The target is a transcriptional regulator.

Target sequence: MLKIDAIAFFGSKTKLANVAGVRLASVAAWGELVPEGRAMRLQEASGGELQYDPKVYDEYRKAKRAGRLNNENHH

Starting antibody Fv, numbered sequentially along each chain: VH: QVQLVQSGAEVKKPGASVKVSCKASGYIFEDILIHWVRQAPGQGLEWMGRIVLGNGDTKYAPRLQDRVTMTRDTSTSTVYMELSSLRSEDTAVYYCARDGRGQREYWGQGTTVTVSS VL: DVVMTQSPLSLPVTLGQPASISCKSSQSIKKIFGIINLNWFQQRPGQSPRRLIYWVSDRVSGVPDRFSGSGSGTDFTLKISRVEAEDVGVYYCMQSSQGRRTFGQGTRLEIK

A model of the two together, with the target as the first chain:
Amino acid sequence: MLKIDAIAFFGSKTKLANVAGVRLASVAAWGELVPEGRAMRLQEASGGELQYDPKVYDEYRKAKRAGRLNNENHH
Amino acid sequence: QVQLVQSGAEVKKPGASVKVSCKASGYIFEDILIHWVRQAPGQGLEWMGRIVLGNGDTKYAPRLQDRVTMTRDTSTSTVYMELSSLRSEDTAVYYCARDGRGQREYWGQGTTVTVSS
Amino acid sequence: DVVMTQSPLSLPVTLGQPASISCKSSQSIKKIFGIINLNWFQQRPGQSPRRLIYWVSDRVSGVPDRFSGSGSGTDFTLKISRVEAEDVGVYYCMQSSQGRRTFGQGTRLEIK
């Protein structure tokens, strides 16, 4: 689940933060992905329009381990 | 600007299959759902199912799950809906639809499928 | 298997007068972190549907403020404060859950 897609769907970083159950500063600190621990909550709140796919997070972790990504997602 | 452009109208005989395409352009969410909805003449909207463009995951309406198949081609941002064992009651306009920014929904122009002997 | 039931199915209205459309779900629609995934769509004659309202009461950008939504639990309402000629069409409520969508049967709004 890309952070940019979640922001776009919910309409703002503030709305995303409220639905995710985090402070706005936490959303600003997220990398490219919504933290995996928040993705299911956002999927449910969107009526399933946003999708949590564990394989996306598996591929992200593989790329990070290979040194191809240097951003961190904060939970 | 998001656009959904569907393939042209089709005339089919009972028992045949139809495959309708929907090409998305403009800003596209990578993991967004593409929904298929049909509307028989003078009737309401019937949700048929949806596909996730990024990974190809599908969910189908229970009434149609044995006859409908949805696929995608990520290189062309195109999704397909195939309906088999066509009956006269499948005569309808078939729409694809997706969400955009702020939950503005984009619908294709519709594809008329006519099933007649 | 949620069923969405609209009333009335046909709604003749005089120009400039209010209109009200009811949508009832067979089961209470779950509230998820303050969100209820209940939507209203408009289909003008000869056109594809468009979303007017999401989350019960939020207007999509560009939708006139004469459209308002309300409700909770099983009972939801779309109101048009002053009907205009361009409002002619069919209105659908829609509930979404886990990527599935359920439409009401539609309400045809006509100018009398």
């Amino acid at each position: 689940m890309l952070k940019i897609d979640a922001i776009a769907f919910f309409g703002s970083k503030t709305k995303l933060a409220n639905v995710a159950g985090v402070r706005l500063a936490s959303v600003a600190a997220w990398g490219e992905l919504v933290p995996e621990g928040r993705a299911m909550r956002l999927q449910e709140a969107s009526g399933g329009e946003l999708q949590y796919d564990p394989k996306v997070y598996d591929e992200y972790r593989k790329a990070k381990r290979a040194g191809r990504l240097n951003n961190e997602n904060h939970h | 600007q998001v656009q959904l452009v569907q393939s042209g109208a089709e005339v089919k005989k009972p028992g045949a299959s139809v495959k309708v395409s929907c090409k998305a352009s403009g800003y596209i969410f990578e993991d967004i759902l593409i929904h298929w909805v049909r509307q028989a003449p003078g009737q309401g909207l019937e949700w048929m199912g949806r596909i996730v463009l990024g990974n190809g995951d599908t969910k189908y309406a229970p009434r149609l799950q044995d006859r409908v198949t949805m696929t995608r081609d990520t290189s062309t941002s195109t999704v397909y809906m195939e309906l088999s064992s066509l009956r006269s009651e499948d005569t309808a306009v078939y729409y694809c639809a997706r969400d955009g920014r702020g939950q503005r929904e984009y619908w294709g122009q519709g594809t008329t499928v006519t099933v007649s002997s | 298997d949620v069923v969405m039931t609209q009333s009335p199915l046909s709604l003749p209205v005089t120009l400039g007068q209010p209109a009200s459309i009811s949508c009832k779900s067979s089961q209470s629609i779950k509230k998820i972190f303050g969100i209820i995934n209940l939507n209203w769509f408009q289909q003008r004659p000869g056109q594809s549907p468009r979303r007017l309202i999401y989350w019960v009461s939020d207007r999509v950008s560009g939708v006139p403020d004469r459209f308002s939504g309300s409700g909770s639990g099983t009972d939801f309402t779309l109101k048009i404060s002053r009907v205009e000629a361009e409002d002619v069409g069919v209105y659908y409520c829609m509930q979404s859950s886990q990527g599935r969508r359920t439409f009401g049967q539609g309400t045809r709004l006509e100018i009398k």

All structures here are computed rather than measured, as is each verdict on whether a mutation strengthens, weakens or preserves binding.

## Design 1

Heavy-chain F29, in CDR-H1, rests against D5 and A8 on a target helix. How does F29Q affect binding?

Prediction: Binding is expected to stay about the same, and the starting design remains the parent, the sequence on which the next design builds. Q29 hydrogen-bonds to target D5, while heavy-chain D31 gains hydrogen bonds to the backbone of target M1 and L2. These polar contacts may offset the lost aromatic packing.

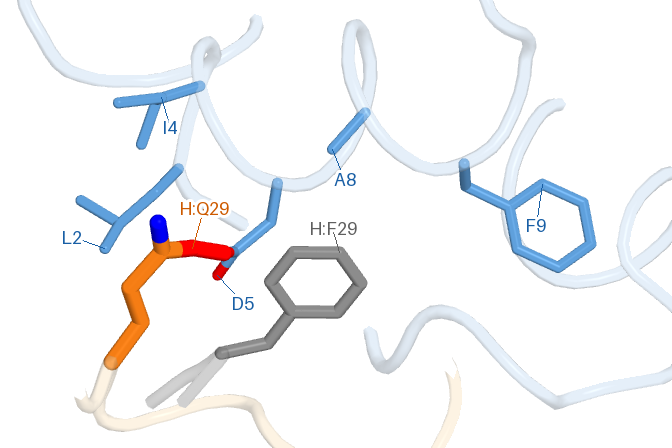
Heavy-chain F29Q near target D5, A8 and F9, with the old side chain gray, the new one orange and target residues blue. In every panel, a dashed line is a polar contact in that particular model; the text follows the consensus of the predictions, so the two can differ.

## Design 2

Light-chain R101, in CDR-L3, forms a salt bridge with target E49. What follows from R101S?

Prediction: Predicted binding is much weaker, so the parent stays. No reliable bound arrangement emerges. Serine removes both charge and bulk, and may be too small to support this part of the interface.

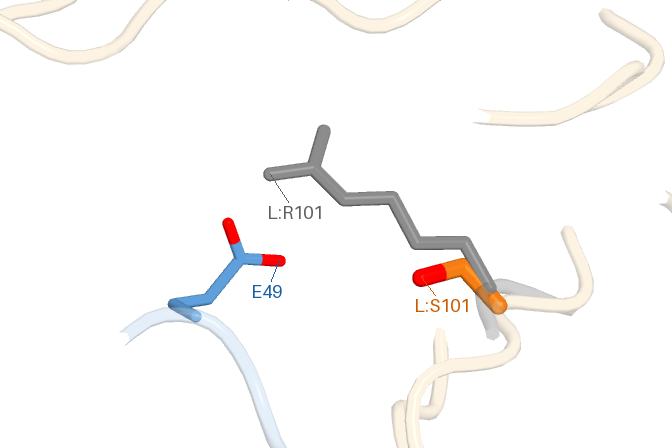
Light-chain R101S beside target E49, overlaid on the parent's pose.

## Design 3

Light-chain Y54, a framework residue, only grazes target K15. What does Y54T do?

Prediction: The mutation is predicted to impair binding severely and is dropped. The antibody cannot be placed on the target with confidence. So faint a contact does not explain the loss, though the ring may brace neighboring binding residues.

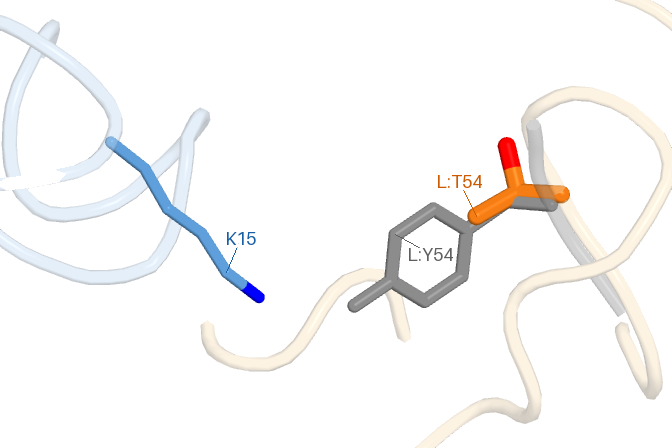
Light-chain Y54T near target K15, overlaid on the parent's pose.

## Design 4

In CDR-H3, heavy-chain G102 shares a backbone hydrogen bond with target A8, and heavy-chain Q103 lies against target F9. How do G102E and Q103N fare together?

Prediction: Computed binding is essentially unchanged, and neither mutation is kept. E102 preserves the backbone bond, which needs no particular side chain. N103 still contacts target F9 and adds a hydrogen bond to its backbone, without evident net benefit.

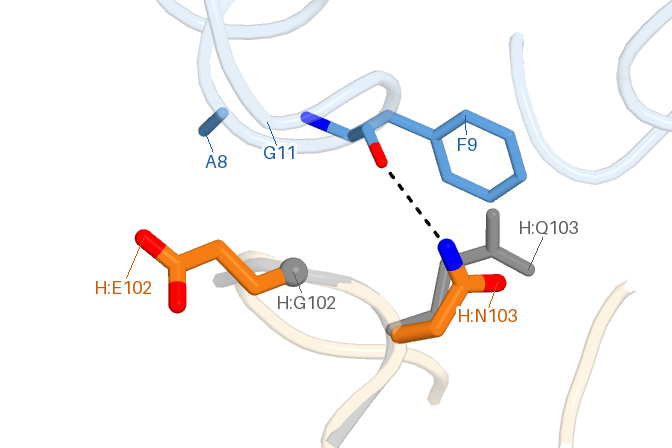
Heavy-chain G102E and Q103N with target A8, F9 and G11.

## Design 5

The parent still pairs light-chain R101 with target E49 in a salt bridge. What is the effect of R101Y?

Prediction: Predicted binding holds steady, and the parent keeps arginine. Y101 only brushes target E49. Heavy-chain H35 gains packing against that glutamate, while heavy-chain R101 loses its packing on target A8. Since tyrosine is tolerated and serine is not, size may matter more here than charge.

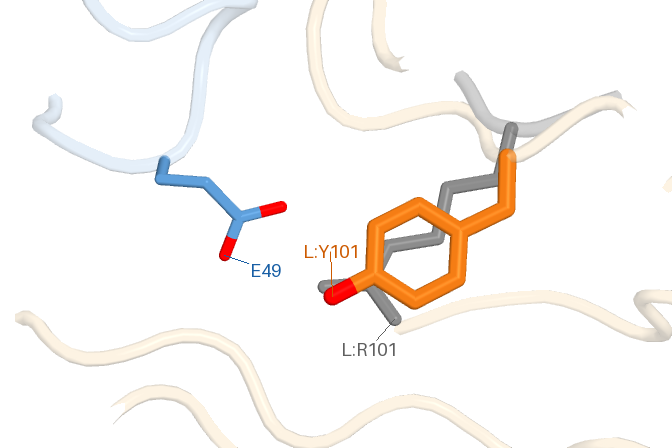
Light-chain R101Y beside target E49.

## Design 6

Heavy-chain N55, in CDR-H2, hydrogen-bonds to target D53, and light-chain F33, in CDR-L1, leans on target R41. What happens with heavy-chain N55I plus light-chain F33R?

Prediction: Predicted binding is weaker, and the pair is set aside. The antibody adopts a different pose, with I55 against target K15 and N18, and R33 contacting target L2 and forming a salt bridge with D5. The lost hydrogen bond or repulsion between arginines could disfavor the original pose, but the two effects cannot be separated.

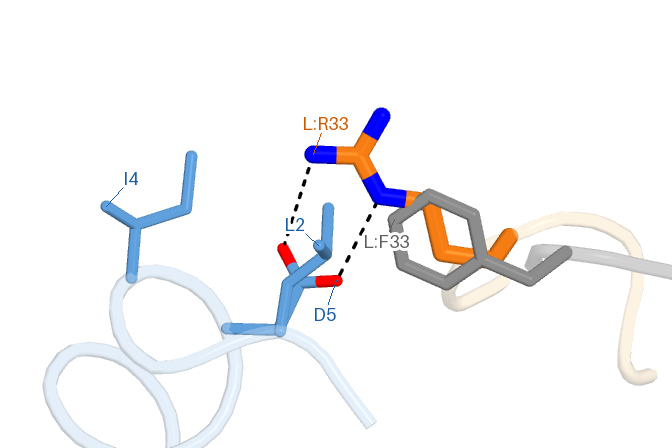
Light-chain F33R with target L2, I4 and D5, the parent overlaid on the variant's pose.

## Design 7

Light-chain N37, in CDR-L1, hydrogen-bonds to the backbone of target A45, while light-chain S97, in CDR-L3, skims target G47. Do N37H and S97Q change binding?

Prediction: Modelled binding is about level, leaving the parent in place. H37 hydrogen-bonds to the backbone of target A45 and G47 and packs against S46 and G47, while Q97 stays in marginal contact. Histidine appears able to take over the polar role of asparagine.

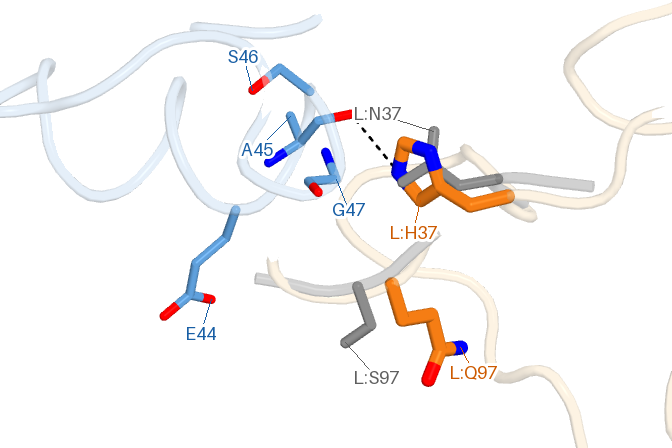
Light-chain N37H and S97Q with target E44, A45, S46 and G47.

## Design 8

Heavy-chain D99, in CDR-H3, sits near the like charge of target E49, and light-chain N37 bonds to the backbone of target A45. What comes of heavy-chain D99I with light-chain N37V?

Prediction: Together they are predicted to impair binding greatly, and both are discarded. There is no dependable pose to inspect. Valine cannot make the side-chain hydrogen bond that asparagine and histidine offer, which is a plausible cause, but isoleucine may also fit poorly.

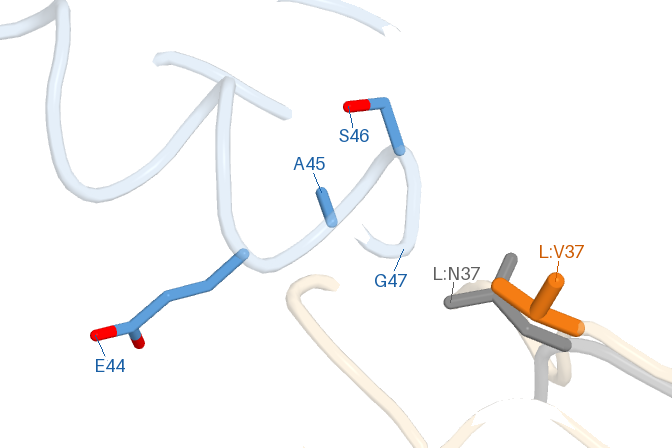
Light-chain N37V with target E44, A45, S46 and G47.

## Design 9

Heavy-chain R101, in CDR-H3, contacts target A8, and light-chain F33 lies against target R41. How does the antibody respond to heavy-chain R101F and light-chain F33D?

Prediction: Predicted binding is far weaker, so the parent stands. The modelled complex is too uncertain to assign contacts. Aspartate might seem a natural partner for target R41, but it sacrifices aromatic packing. Either that loss or the CDR-H3 change could be responsible.

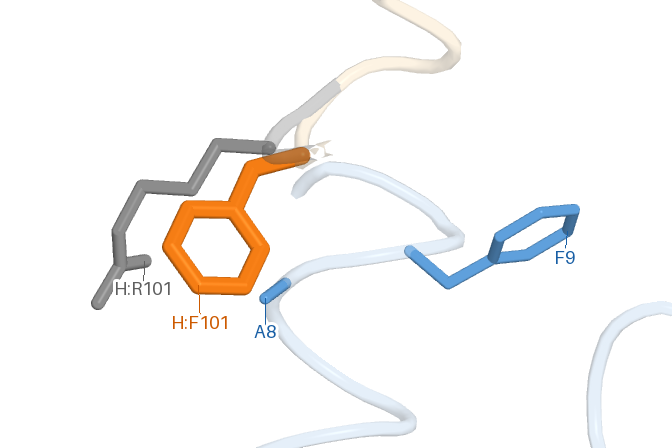
Heavy-chain R101F near target A8 and F9, overlaid on the parent's pose.

## Design 10

Heavy-chain L33, in CDR-H1, nestles against E49 and Q51 in a target loop. What does L33F bring?

Prediction: The mutation is predicted to impair binding, and leucine stays. F33 packs against target G48 and E49, leaving Q51, and packing on target A45 passes from light-chain I32 to I35. The larger ring may shift how the antibody sits on the loop.

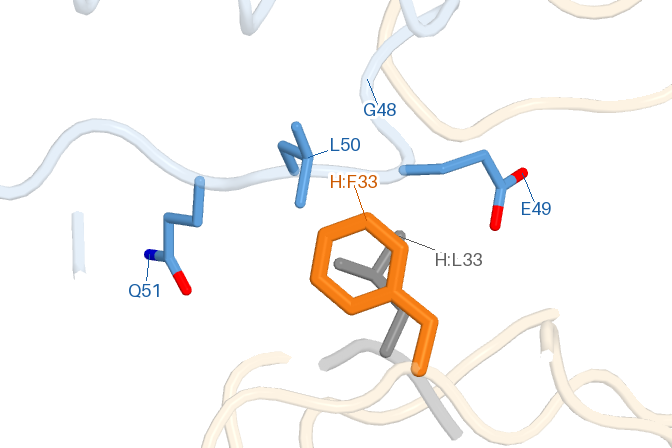
Heavy-chain L33F with target G48, E49, L50 and Q51.

## Design 11

Heavy-chain D31, in CDR-H1, makes only glancing contact with target M1, D5, E49, Q51 and V56. How does D31Y fare?

Prediction: Predicted binding is much stronger, and this design becomes the parent. Y31 packs against target Q51 and hydrogen-bonds to D53. Nearby, heavy-chain Y27 and F29 gain packing on target A8 and F9, respectively, and the heavy-chain E30 backbone bonds to target D5. Tyrosine probably helps by filling space and removing a negative charge from acidic surroundings.

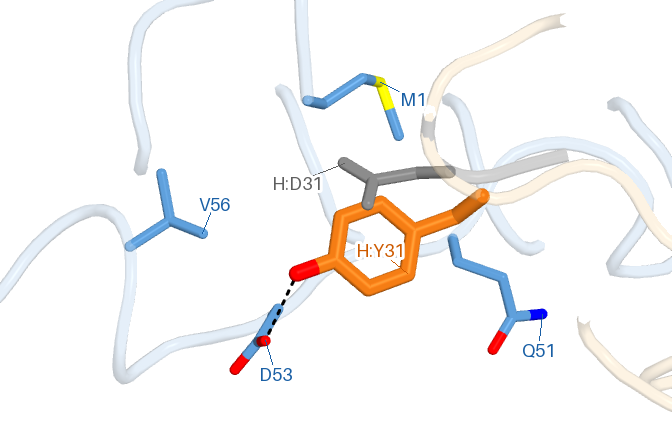
Heavy-chain D31Y with target M1, Q51, D53 and V56.

## Design 12

Heavy-chain G102 now makes backbone hydrogen bonds with target A8 and F9, while light-chain S96, in CDR-L3, just reaches target G47. What results from heavy-chain G102E plus light-chain S96L?

Prediction: Binding is predicted to be weaker, and neither mutation carries forward. L96 packs against target G47 and E49, but E102 retains only the bond to A8, and the CDR-H1 packing gained in design 11 disappears. Leucine may crowd the interface, although the earlier tolerance of G102E, in a different combination, does not prove this.

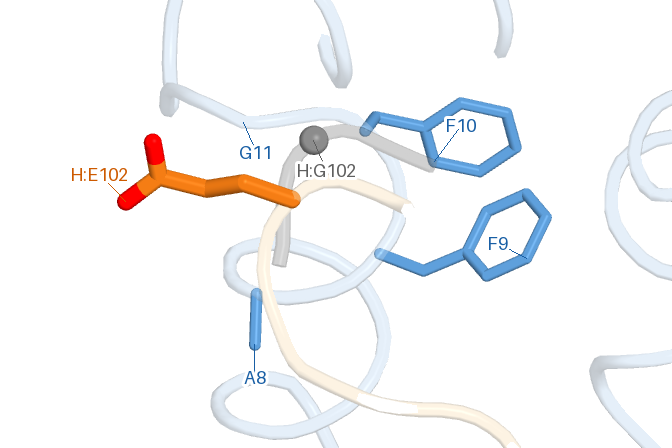
Heavy-chain G102E with target A8, F9, F10 and G11.

## Design 13

Heavy-chain D99 packs against target F9 and E49, placing two carboxylates close together. What is the effect of D99T?

Prediction: The mutation is predicted to improve binding and joins D31Y in the parent. T99 touches the same two target residues, so relief of charge repulsion is the likely reason. Isoleucine also removes the charge in design 8, but its own effect there is obscured by light-chain N37V.

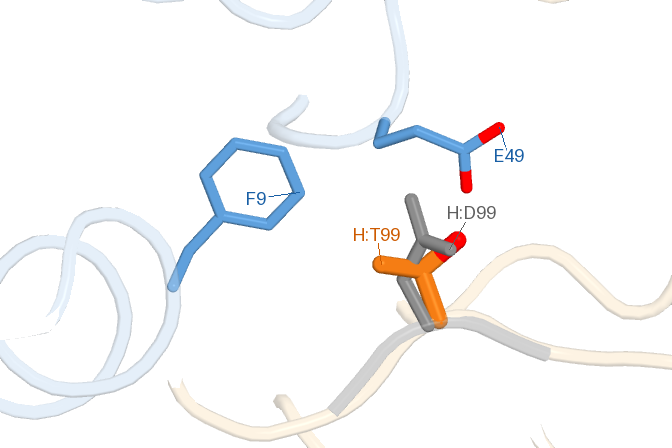
Heavy-chain D99T with target F9 and E49.

## Design 14

Heavy-chain I34, in CDR-H1, has no consistent target contact, and light-chain S97 grazes target G47. What do heavy-chain I34T and light-chain S97Q do together?

Prediction: Predicted binding is stronger, and both mutations enter the parent. Neither residue gains a contact, but CDR-H1 rearranges. Heavy-chain Y31 forms a backbone hydrogen bond with target Q51, heavy-chain I32 meets target F9, and heavy-chain Y27 moves from target A8 to D5. Heavy-chain F29 and E30 lose packing on target F9 and L2, respectively. An indirect effect on loop shape seems likely, though neither mutation can be credited alone.

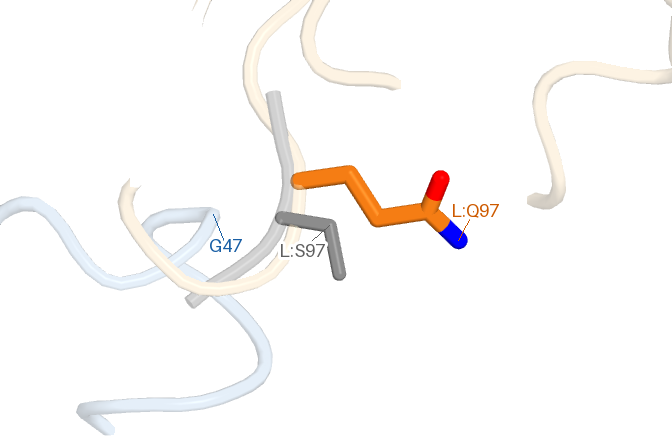
Light-chain S97Q beside target G47.

## Design 15

Heavy-chain Y31 now lies against target D53 and V56 and shares a backbone hydrogen bond with Q51. What follows from Y31I?

Prediction: This mutation is predicted to impair binding, so tyrosine is retained. I31 merely brushes target D5, and heavy-chain Y27, I32 and L33 lose packing on target D5, F9 and G48, respectively. An uncharged side chain is apparently not enough, and the reach of the tyrosine may help seat the whole loop.

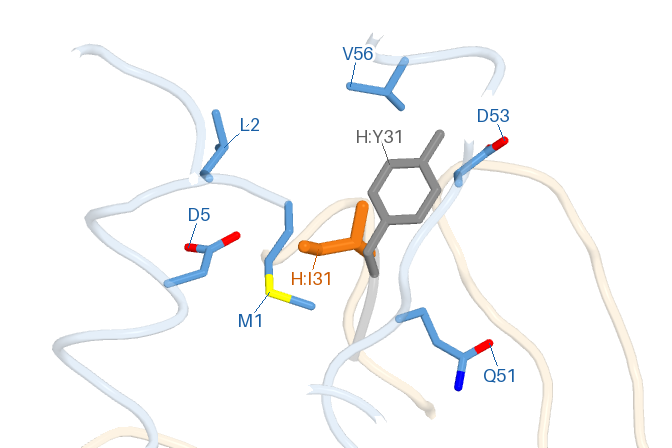
Heavy-chain Y31I with target D5, Q51, D53 and V56.

## Design 16

Heavy-chain H35, in CDR-H1, both hydrogen-bonds to and packs against target E49. How does H35N compare?

Prediction: Expected binding is little changed, and the parent keeps histidine. N35 preserves the hydrogen bond without the packing, and heavy-chain Y27 loses its packing on target D5. Donating a hydrogen bond may be the main job at this position.

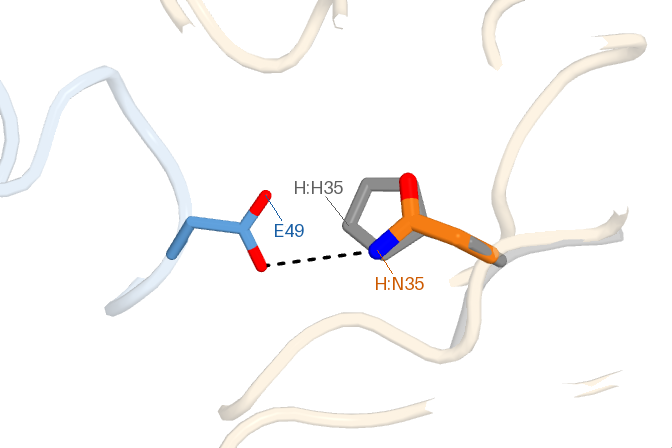
Heavy-chain H35N beside target E49.

## Design 17

Heavy-chain R50, in CDR-H2, lightly touches target Q51. What happens with R50K?

Prediction: No appreciable change in binding is predicted, and the mutation is not adopted. K50 makes the same faint contact, consistent with one long, positive side chain standing in for another.

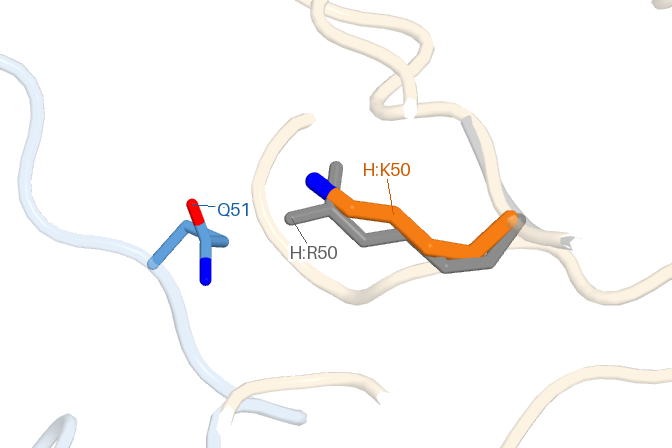
Heavy-chain R50K beside target Q51.

## Design 18

Light-chain F33 rests on R41 and A45 in a target helix. What does F33Y do?

Prediction: Computed binding roughly matches that of the parent, which is retained. Y33 covers the same target residues, suggesting that the ring does the work and the hydroxyl adds little.

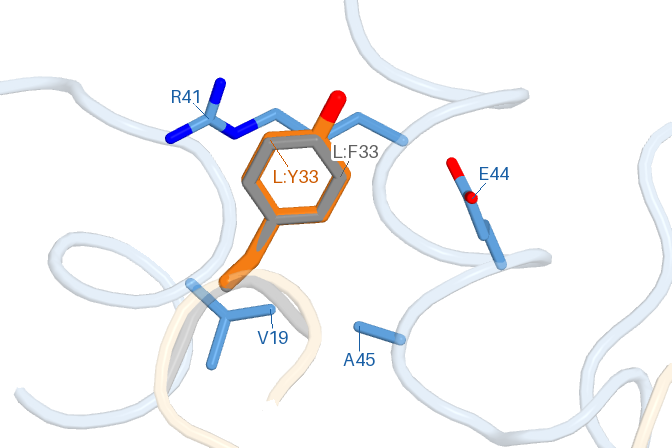
Light-chain F33Y with target V19, R41, E44 and A45.

## What the predictions favor

The best design overall is design 14, which carries heavy-chain D31Y, I34T and D99T with light-chain S97Q. Its predicted binding is much stronger than that of the starting antibody, and its interface is modelled with confidence.

Final sequence: VH: QVQLVQSGAEVKKPGASVKVSCKASGYIFEYILTHWVRQAPGQGLEWMGRIVLGNGDTKYAPRLQDRVTMTRDTSTSTVYMELSSLRSEDTAVYYCARTGRGQREYWGQGTTVTVSS VL: DVVMTQSPLSLPVTLGQPASISCKSSQSIKKIFGIINLNWFQQRPGQSPRRLIYWVSDRVSGVPDRFSGSGSGTDFTLKISRVEAEDVGVYYCMQSQQGRRTFGQGTRLEIK

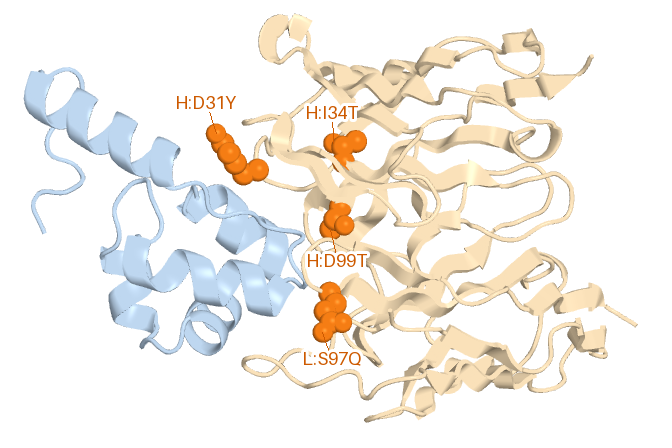
The whole final complex, with the target pale blue, the antibody pale orange and side chains that differ from the start as orange spheres.

The predictions favor a binder that grips the target loop from G47 to D53 while covering the helical patches around A8 to F10 and R41 to A45. Backbone hydrogen bonds run through this interface: heavy-chain Y31, L33 and G102 pair with target Q51, E49 and A8, respectively, and light-chain Q98 and G99 pair with target G47.

On the heavy chain, the preferred side chains are tyrosine at 31, leucine at 33, a hydrogen-bond donor such as histidine or asparagine at 35, and neutral threonine at 99, beside target E49. Heavy-chain T34 and light-chain Q97 are favored as a pair. On the light chain, predicted binding holds with an aromatic ring at 33, asparagine or histidine at 37, and a large residue such as arginine or tyrosine at 101.

The predictions argue against aspartate at heavy-chain 31 or 99, near the target's acidic residues, and against isoleucine at heavy-chain 31 or phenylalanine at heavy-chain 33. They strongly disfavor trading light-chain R101 or Y54 for a small polar residue, even though Y54 hardly meets the target. Charged residues at light-chain 33 and hydrophobic replacements for light-chain N37, light-chain S96 or heavy-chain N55 also look risky, although that evidence comes only from paired mutations.